A methionine near the end of a surface helix is the landmark of this site on the target, an Activator of Hsp90 ATPase homologue 1/2-like C-terminal domain-containing protein from Actinomycetes. The binder is a helical miniprotein of 73 residues. All structures and mutational effects described here come from computation rather than experiment.

Target sequence: MSHHPKESTVPVTSIDKNVDDHSIVVTSDFPAPVERIWQLWSDPRQLEQWWGPPTYPATVSDFDFVPGGRVGYFMTSPEGEKYGGLWTLDSIEAPHRLTFQDAFADDSGNPAEGMPVGTCVVELTERDGGTRMVTTTTYGSAEDLAKVVGMGMEEGLTGAIGQIDDILAAEAA

Starting binder sequence: MTEEQRAFLKEIAQKFLPPKYQAYLMSLPDERIVSYFMNFDFDLFEDVEFSPEMRKQWDEQRRLFDELRALLR

Modelled complex:
Amino acid sequence: MSHHPKESTVPVTSIDKNVDDHSIVVTSDFPAPVERIWQLWSDPRQLEQWWGPPTYPATVSDFDFVPGGRVGYFMTSPEGEKYGGLWTLDSIEAPHRLTFQDAFADDSGNPAEGMPVGTCVVELTERDGGTRMVTTTTYGSAEDLAKVVGMGMEEGLTGAIGQIDDILAAEAA
Amino acid sequence: MTEEQRAFLKEIAQKFLPPKYQAYLMSLPDERIVSYFMNFDFDLFEDVEFSPEMRKQWDEQRRLFDELRALLR
């Protein structure tokens, strides 16, 4: 058979890595309207509920959600250690499209030197009464893609996205 | 997963993963941890020209993953 088995975590339906494009594309389907999924990205209190891996929850410390703005966050270990991240926002086309650079952050909240920086494009489209979310993360080189894959980023991202289903299910109860 | 297998998994994770991803990975159910190591596709990057430092690290990571996969069988 000619295609890789999909690694699927509900709601994730496919994950495609492309070495030539230096990219990872994650496709997810949600039983909620586009506007509701947009809020999970555009509201810092809601972003905190899912952006980090389940065992390393995110705290959003700064949220300047405009083109050129910055979103500062950190993930907290079970031992209380904090690991920072930073978005530098590029474009915001509410409620359908968001583009930003995602970087590891140093103690001063700046991009950590020597760590890969991903350019993420989030696209939300209506599909059968719900939302399809496509996240495309592109790195500056195939070596940078290999670094983040070797670091386990794919598992972290799919685990984070899986938390969105838990949020939506809790609302429907 | 046996304690010997888990100890070797921890050793590999400590060597290659940043602390936040290391702790995250090792807190997952055993089946998900094993899936990560068994399904990691080193050949996806076979045609990529790595820097000398990255090539050294990648080859060592592959060697240790191969050893771990043999232990997991």
């Amino acid at each position: 058979m000619s295609h890789h088995p999909k690694e699927s975590t509900v709601p994730v339906t496919s994950i495609d890595k492309n070495v030539d494009d230096h990219s990872i594309v994650v496709t997810s389907d949600f039983p909620a309207p586009v506007e509701r999924i947009w809020q999970l990205w555009s509201d810092p209190r809601q972003l905190e509920q899912w952006w980090g891996p389940p065992t390393y929850p995110a705290t959003v410390s700064d949220f300047d959600f405009v083109p050129g703005g910055r979103v500062g966050y950190f993930m907290t270990s079970p031992e209380g250690e904090k690991y920072g991240g930073l978005w530098t926002l590029d474009s915001i086309e509410a409620p359908h499209r968001l583009t930003f650079q995602d970087a590891f952050a140093d103690d001063s909240g700046n991009p950590a030197e020597g760590m890969p920086v991903g350019t993420c494009v989030v696209e939300l489209t209506e599909r059968d009464g719900g939302t399809r979310m496509v996240t495309t993360t592109t790195y500056g080189s195939a070596e940078d893609l290999a670094k983040v894959v070797g670091m386990g980023m794919e598992e972290g991202l799919t685990g984070a996205i899986g938390q969105i289903d838990d949020i939506l299910a809790a609302e429907a109860a | 997963m046996t304690e010997e297998q888990r100890a070797f998994l921890k050793e590999i994770a400590q060597k290659f993963l940043p602390p936040k991803y290391q702790a995250y990975l090792m807190s997952l159910p055993d089946e998900r941890i094993v899936s990560y190591f068994m399904n990691f596709d080193f050949d996806l990057f076979e045609d990529v020209e790595f820097s000398p430092e990255m090539r050294k690290q990648w080859d060592e990571q592959r060697r240790l993953f191969d050893e771990l996969r043999a232990l997991l069988r």

Each design adds one mutation to the parent sequence, meaning the best binder up to that point, and is compared with it.

## Design 1: L17K

Binder L17, in the loop before helix 2, rests against target M151. With lysine in its place, predicted affinity is essentially unchanged, and the mutation is set aside. The lysine makes no lasting contact, while binder Y21 gains one with target G152, so the leucine's packing seems dispensable in this setting.

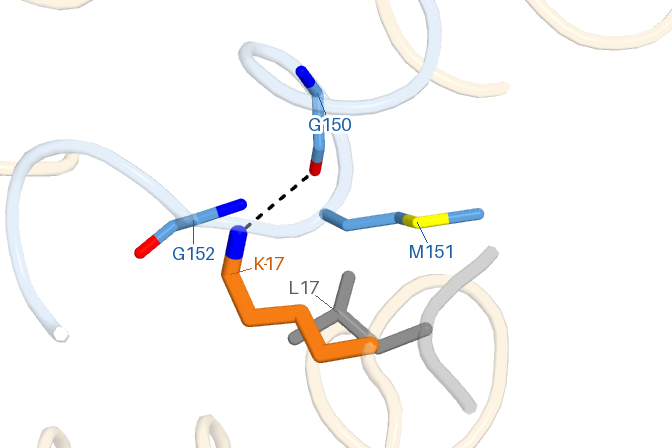
L17K near target G150, M151 and G152, with the old side chain in gray, the new one in orange and target residues in blue. Dashes in these pictures mark polar contacts in a single prediction; the discussion ignores those that don't recur across predictions.

## Design 2: Y21N

In helix 2 of the binder, Y21 lies against target F104 and M151. Asparagine here is predicted to boost binding greatly, and Y21N enters the parent sequence. N21 hydrogen-bonds to the backbone of target M151 and touches G152. Its neighbors adjust too: binder P19 reaches target Y56, and binder K20 leaves target Y83 and F104. A short polar side chain probably suits this exposed backbone better than a bulky ring does.

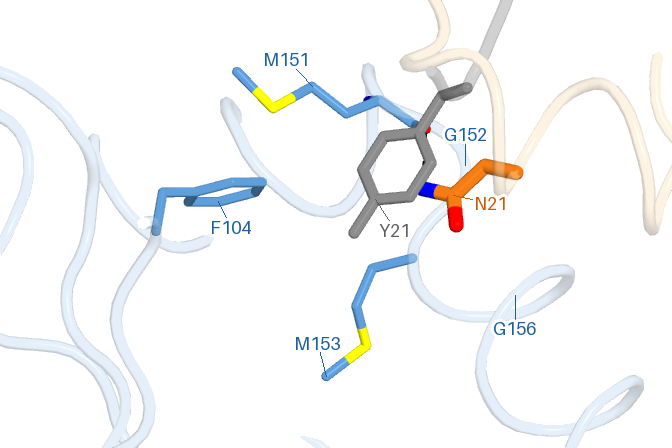
Y21N with target F104, M151, G152, M153 and G156.

## Design 3: F40W

Binder F40, in the loop after helix 3, covers target V149 and G150. The modelled interaction gets much weaker with tryptophan, so F40 stays. W40 touches the same pair, but binder L17 and N21 both lose contact with target G152. The larger ring may fit poorly against the target helix and displace the nearby interface.

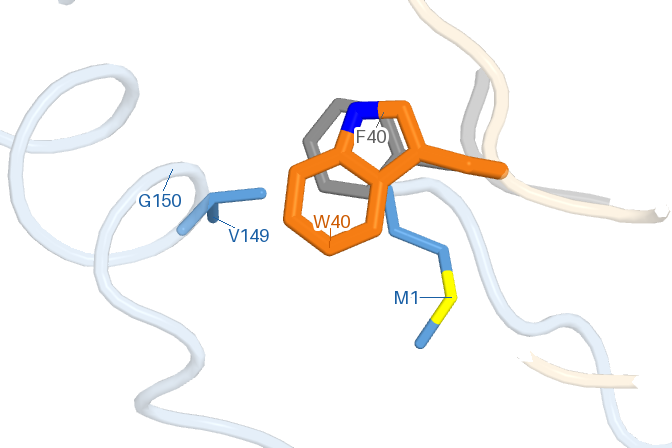
F40W beside target V149 and G150.

## Design 4: K20P

K20 sits near the start of binder helix 2 and now contacts only target M75. Proline is computed to be favorable, and K20P is carried forward. P20 nestles against target P53, Y56, M75 and Y83, although binder N21 no longer touches target G152. The compact nonpolar ring likely matches this hydrophobic patch better than a flexible, charged lysine, and proline is generally well tolerated in a helix's first turn.

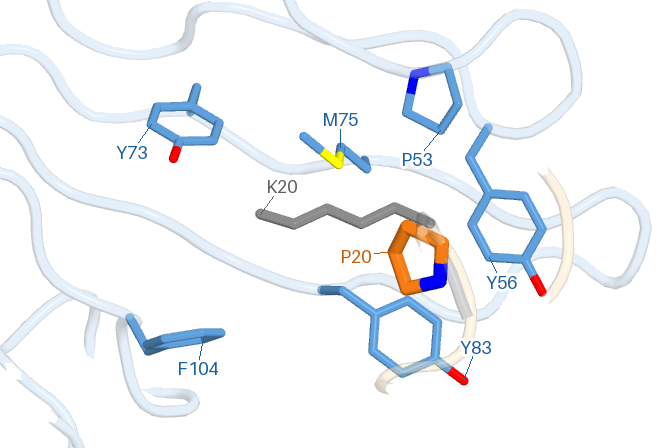
K20P among target P53, Y56, M75 and Y83.

## Design 5: P18S

The binder loop residue P18 leans on target M151. The calculation is indifferent to serine here, and the parent sequence keeps proline. S18 forms a backbone-to-backbone hydrogen bond with M151, and binder N21 adds one to the backbone of target G152, while binder F45 loses touch with target V149. Lost packing or the cost of shedding water may offset the new bonds.

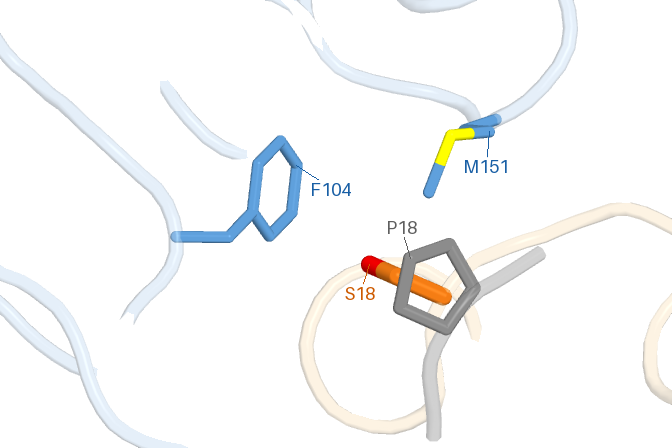
P18S next to target F104 and M151.

## Design 6: F45I

From the loop between binder helices 3 and 4, F45 reaches target V19, L145, A146 and V149. Predicted affinity decreases with isoleucine, and the mutation is dropped. I45 keeps L145 and A146 and picks up target A142, but no longer meets V19 or V149. Spanning this hydrophobic patch appears to take the length of the phenyl ring.

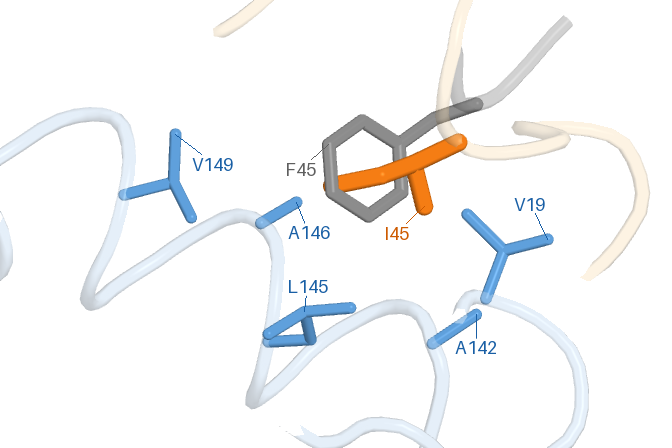
F45I with target V19, A142, L145, A146 and V149.

## Design 7: V34I

V34, in binder helix 3, has no persistent contact with the target. Isoleucine leaves the modelled interaction about as strong as before and is not adopted. I34 also stays clear of the target, which probably explains why the extra carbon matters so little.

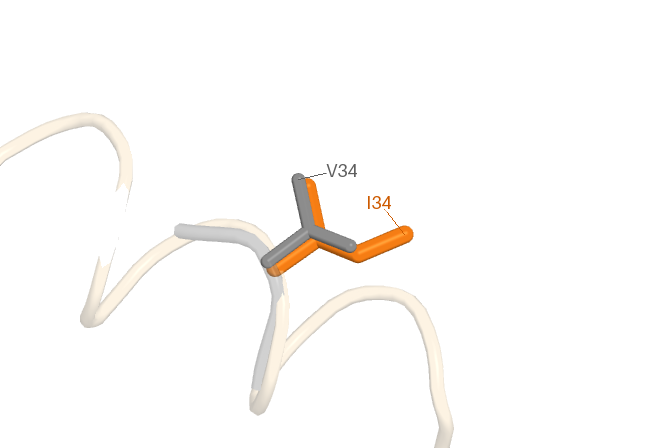
V34I, with no target residue near enough to be drawn.

## Design 8: F16G

F16, in binder helix 1, only grazes target G150 and M151. Glycine is disfavored by the calculation, so F16 is retained. G16 is just as marginal at the interface, and the contacts do not explain the result. One possibility is that glycine loosens the helix or removes packing within the binder.

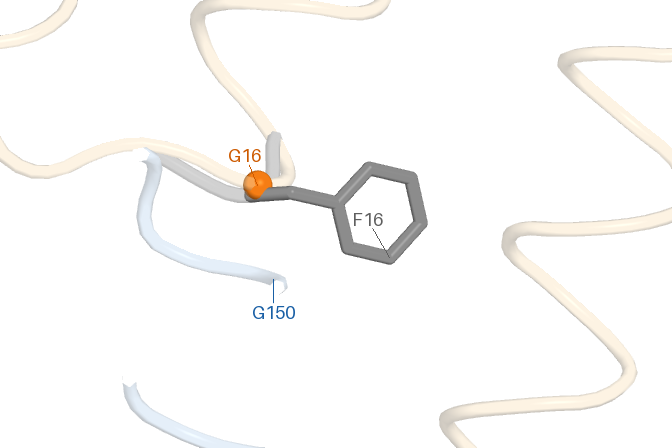
F16G near target G150.

## Design 9: W58L

Binder W58, in helix 4, sits over target A146. Leucine is predicted to diminish binding sharply, and the parent sequence stands. L58 has no stable contact with the target. Because alanine protrudes so little, a large side chain is probably needed to reach it, and the indole may also brace neighboring binder residues.

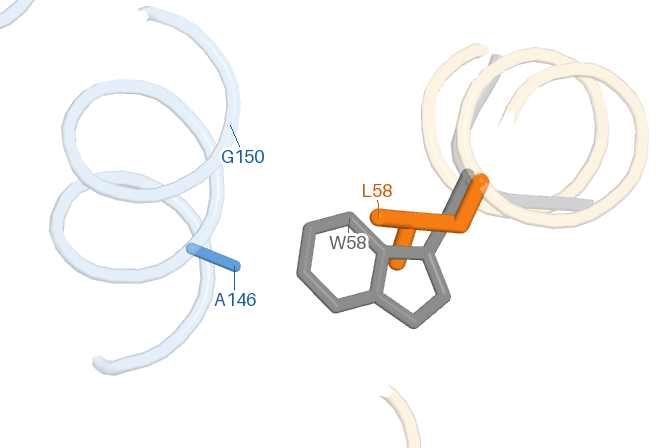
W58L facing target A146 and G150.

## Design 10: M54T

One turn earlier in the same helix, binder M54 touches target E143, A146 and K147. Threonine is computed to be neutral and is not kept. T54 gives up A146, still meets E143 and K147, and hydrogen-bonds to E143. The polar gain may balance the lost nonpolar contact.

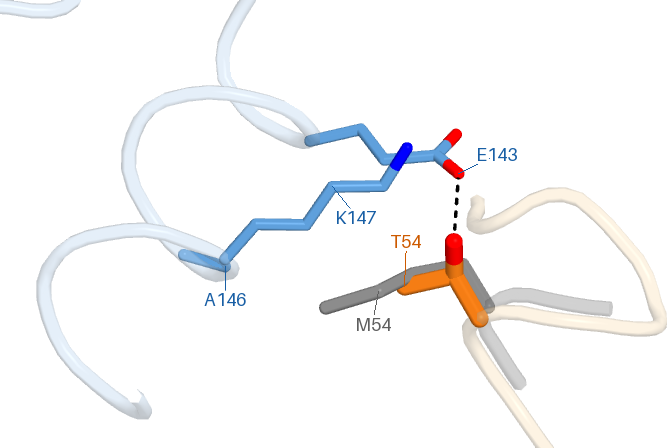
M54T with target E143, A146 and K147.

## Design 11: S51R

S51, in the loop before binder helix 4, hydrogen-bonds to target E143 through both its backbone and its side chain. Predicted affinity holds steady with arginine, so S51 remains. R51 preserves the backbone bond, lies along E143 and forms a salt bridge with it. That ion pair seems to be worth about as much as the hydroxyl bond it replaces.

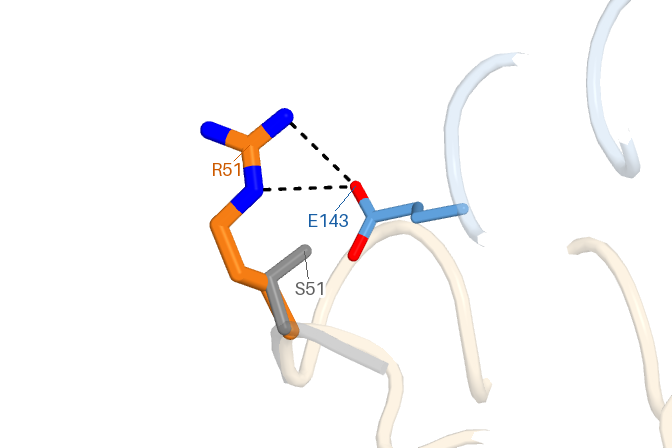
S51R beside target E143.

## Design 12: L44R

The binder loop residue L44 lies across target K17 and V19. Arginine makes no appreciable difference to predicted binding, and the parent sequence is unchanged. R44 keeps both contacts and hydrogen-bonds to the backbone of target K17, but it also brings a positive charge near that lysine. Bond and repulsion may roughly cancel.

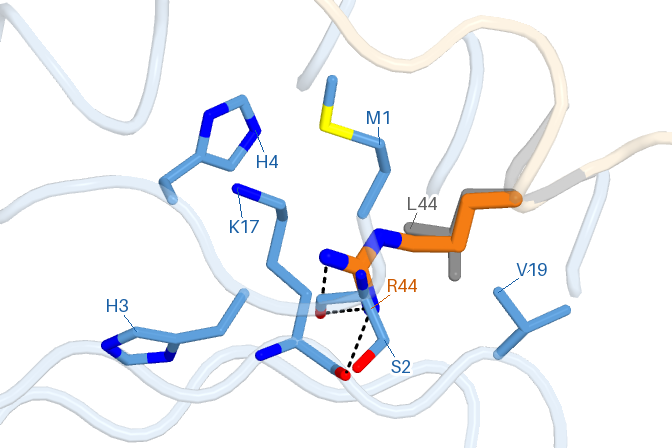
L44R with target K17, V19 and the target's N-terminal residues.

## Design 13: P18Y

Binder P18, still resting on target M151, is now replaced by tyrosine. The modelled interaction gets stronger, and P18Y joins the parent sequence. Y18 packs against target Y83, F104 and M151 and makes a backbone-to-backbone hydrogen bond with M151. Binder N21 gains a bond to the backbone of target G152 and touches G152 and G156. Serine at position 18 produces the same hydrogen bonds with no predicted benefit, so the ring's packing is the likelier source of the gain.

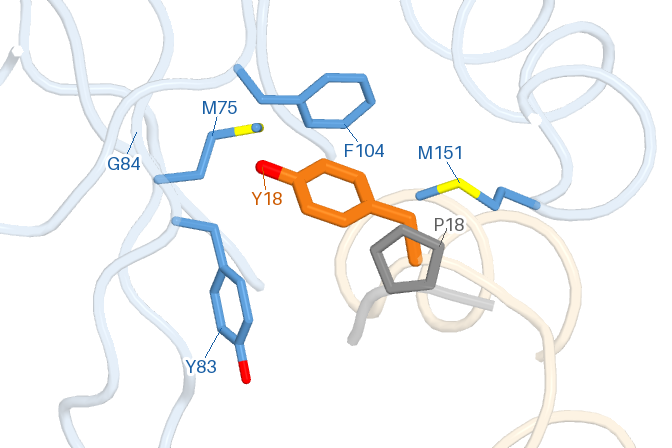
P18Y among target M75, Y83, G84, F104 and M151.

## Design 14: E31N

E31 belongs to binder helix 3 and does not engage the target consistently. Asparagine is neither favored nor disfavored by the calculation, and E31 stays. N31 finds no steady partner either, suggesting that this charge matters little to the interface.

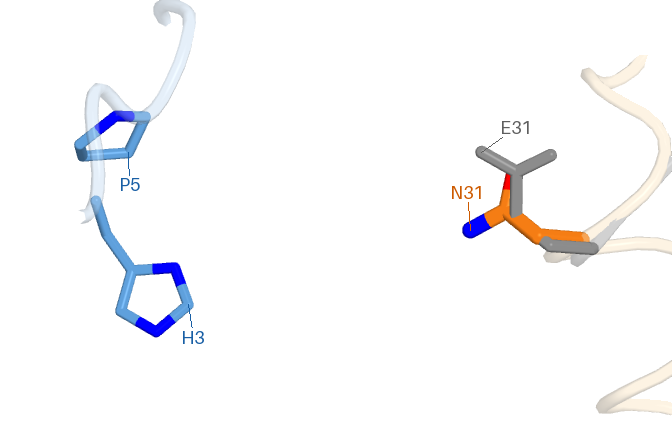
E31N near target H3 and P5.

## Design 15: M54F

Binder M54, in contact with target E143, A146 and K147, is changed to phenylalanine. Predicted affinity stays about level, and methionine is kept. F54 touches the same residues. Together with M54T, this suggests a position that accepts side chains of quite different size and polarity.

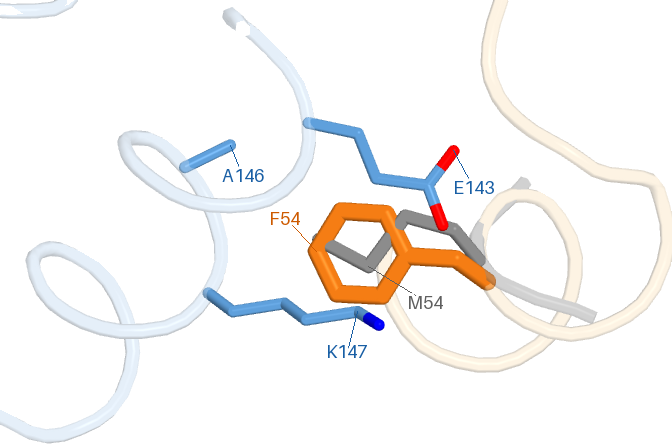
M54F against target E143, A146 and K147.

## Final design and site preferences

The best design is Y21N+K20P+P18Y. Its predicted affinity is far higher than that of the starting binder, and its interface is modelled with confidence.

Final binder sequence: MTEEQRAFLKEIAQKFLYPPNQAYLMSLPDERIVSYFMNFDFDLFEDVEFSPEMRKQWDEQRRLFDELRALLR

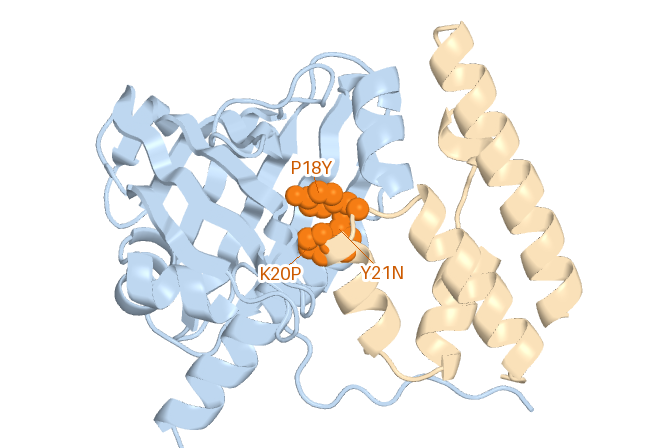
The whole final complex, with the target in pale blue, the binder in pale orange and the side chains of Y21N+K20P+P18Y as orange spheres.

The predictions favor a binder that holds two adjoining regions of the target. Around target M151, they prefer an aromatic ring at binder position 18 to reach target Y83 and F104, a proline at 20 against target P53, Y56, M75 and Y83, and a small amide at 21 to hydrogen-bond with the backbone of target M151 and G152.

Along the target helix bearing A146 and V149, they favor aromatic side chains of the appropriate size: phenylalanine at binder positions 40 and 45, and tryptophan at 58. Enlarging residue 40, switching to a smaller aliphatic side chain at 45 or 58, and placing glycine at 16 are all predicted to diminish binding. Binder positions 17, 31, 34, 44, 51 and 54 tolerate the mutations tried, and the new hydrogen bonds or salt bridge at 44, 51 and 54 bring no computed advantage.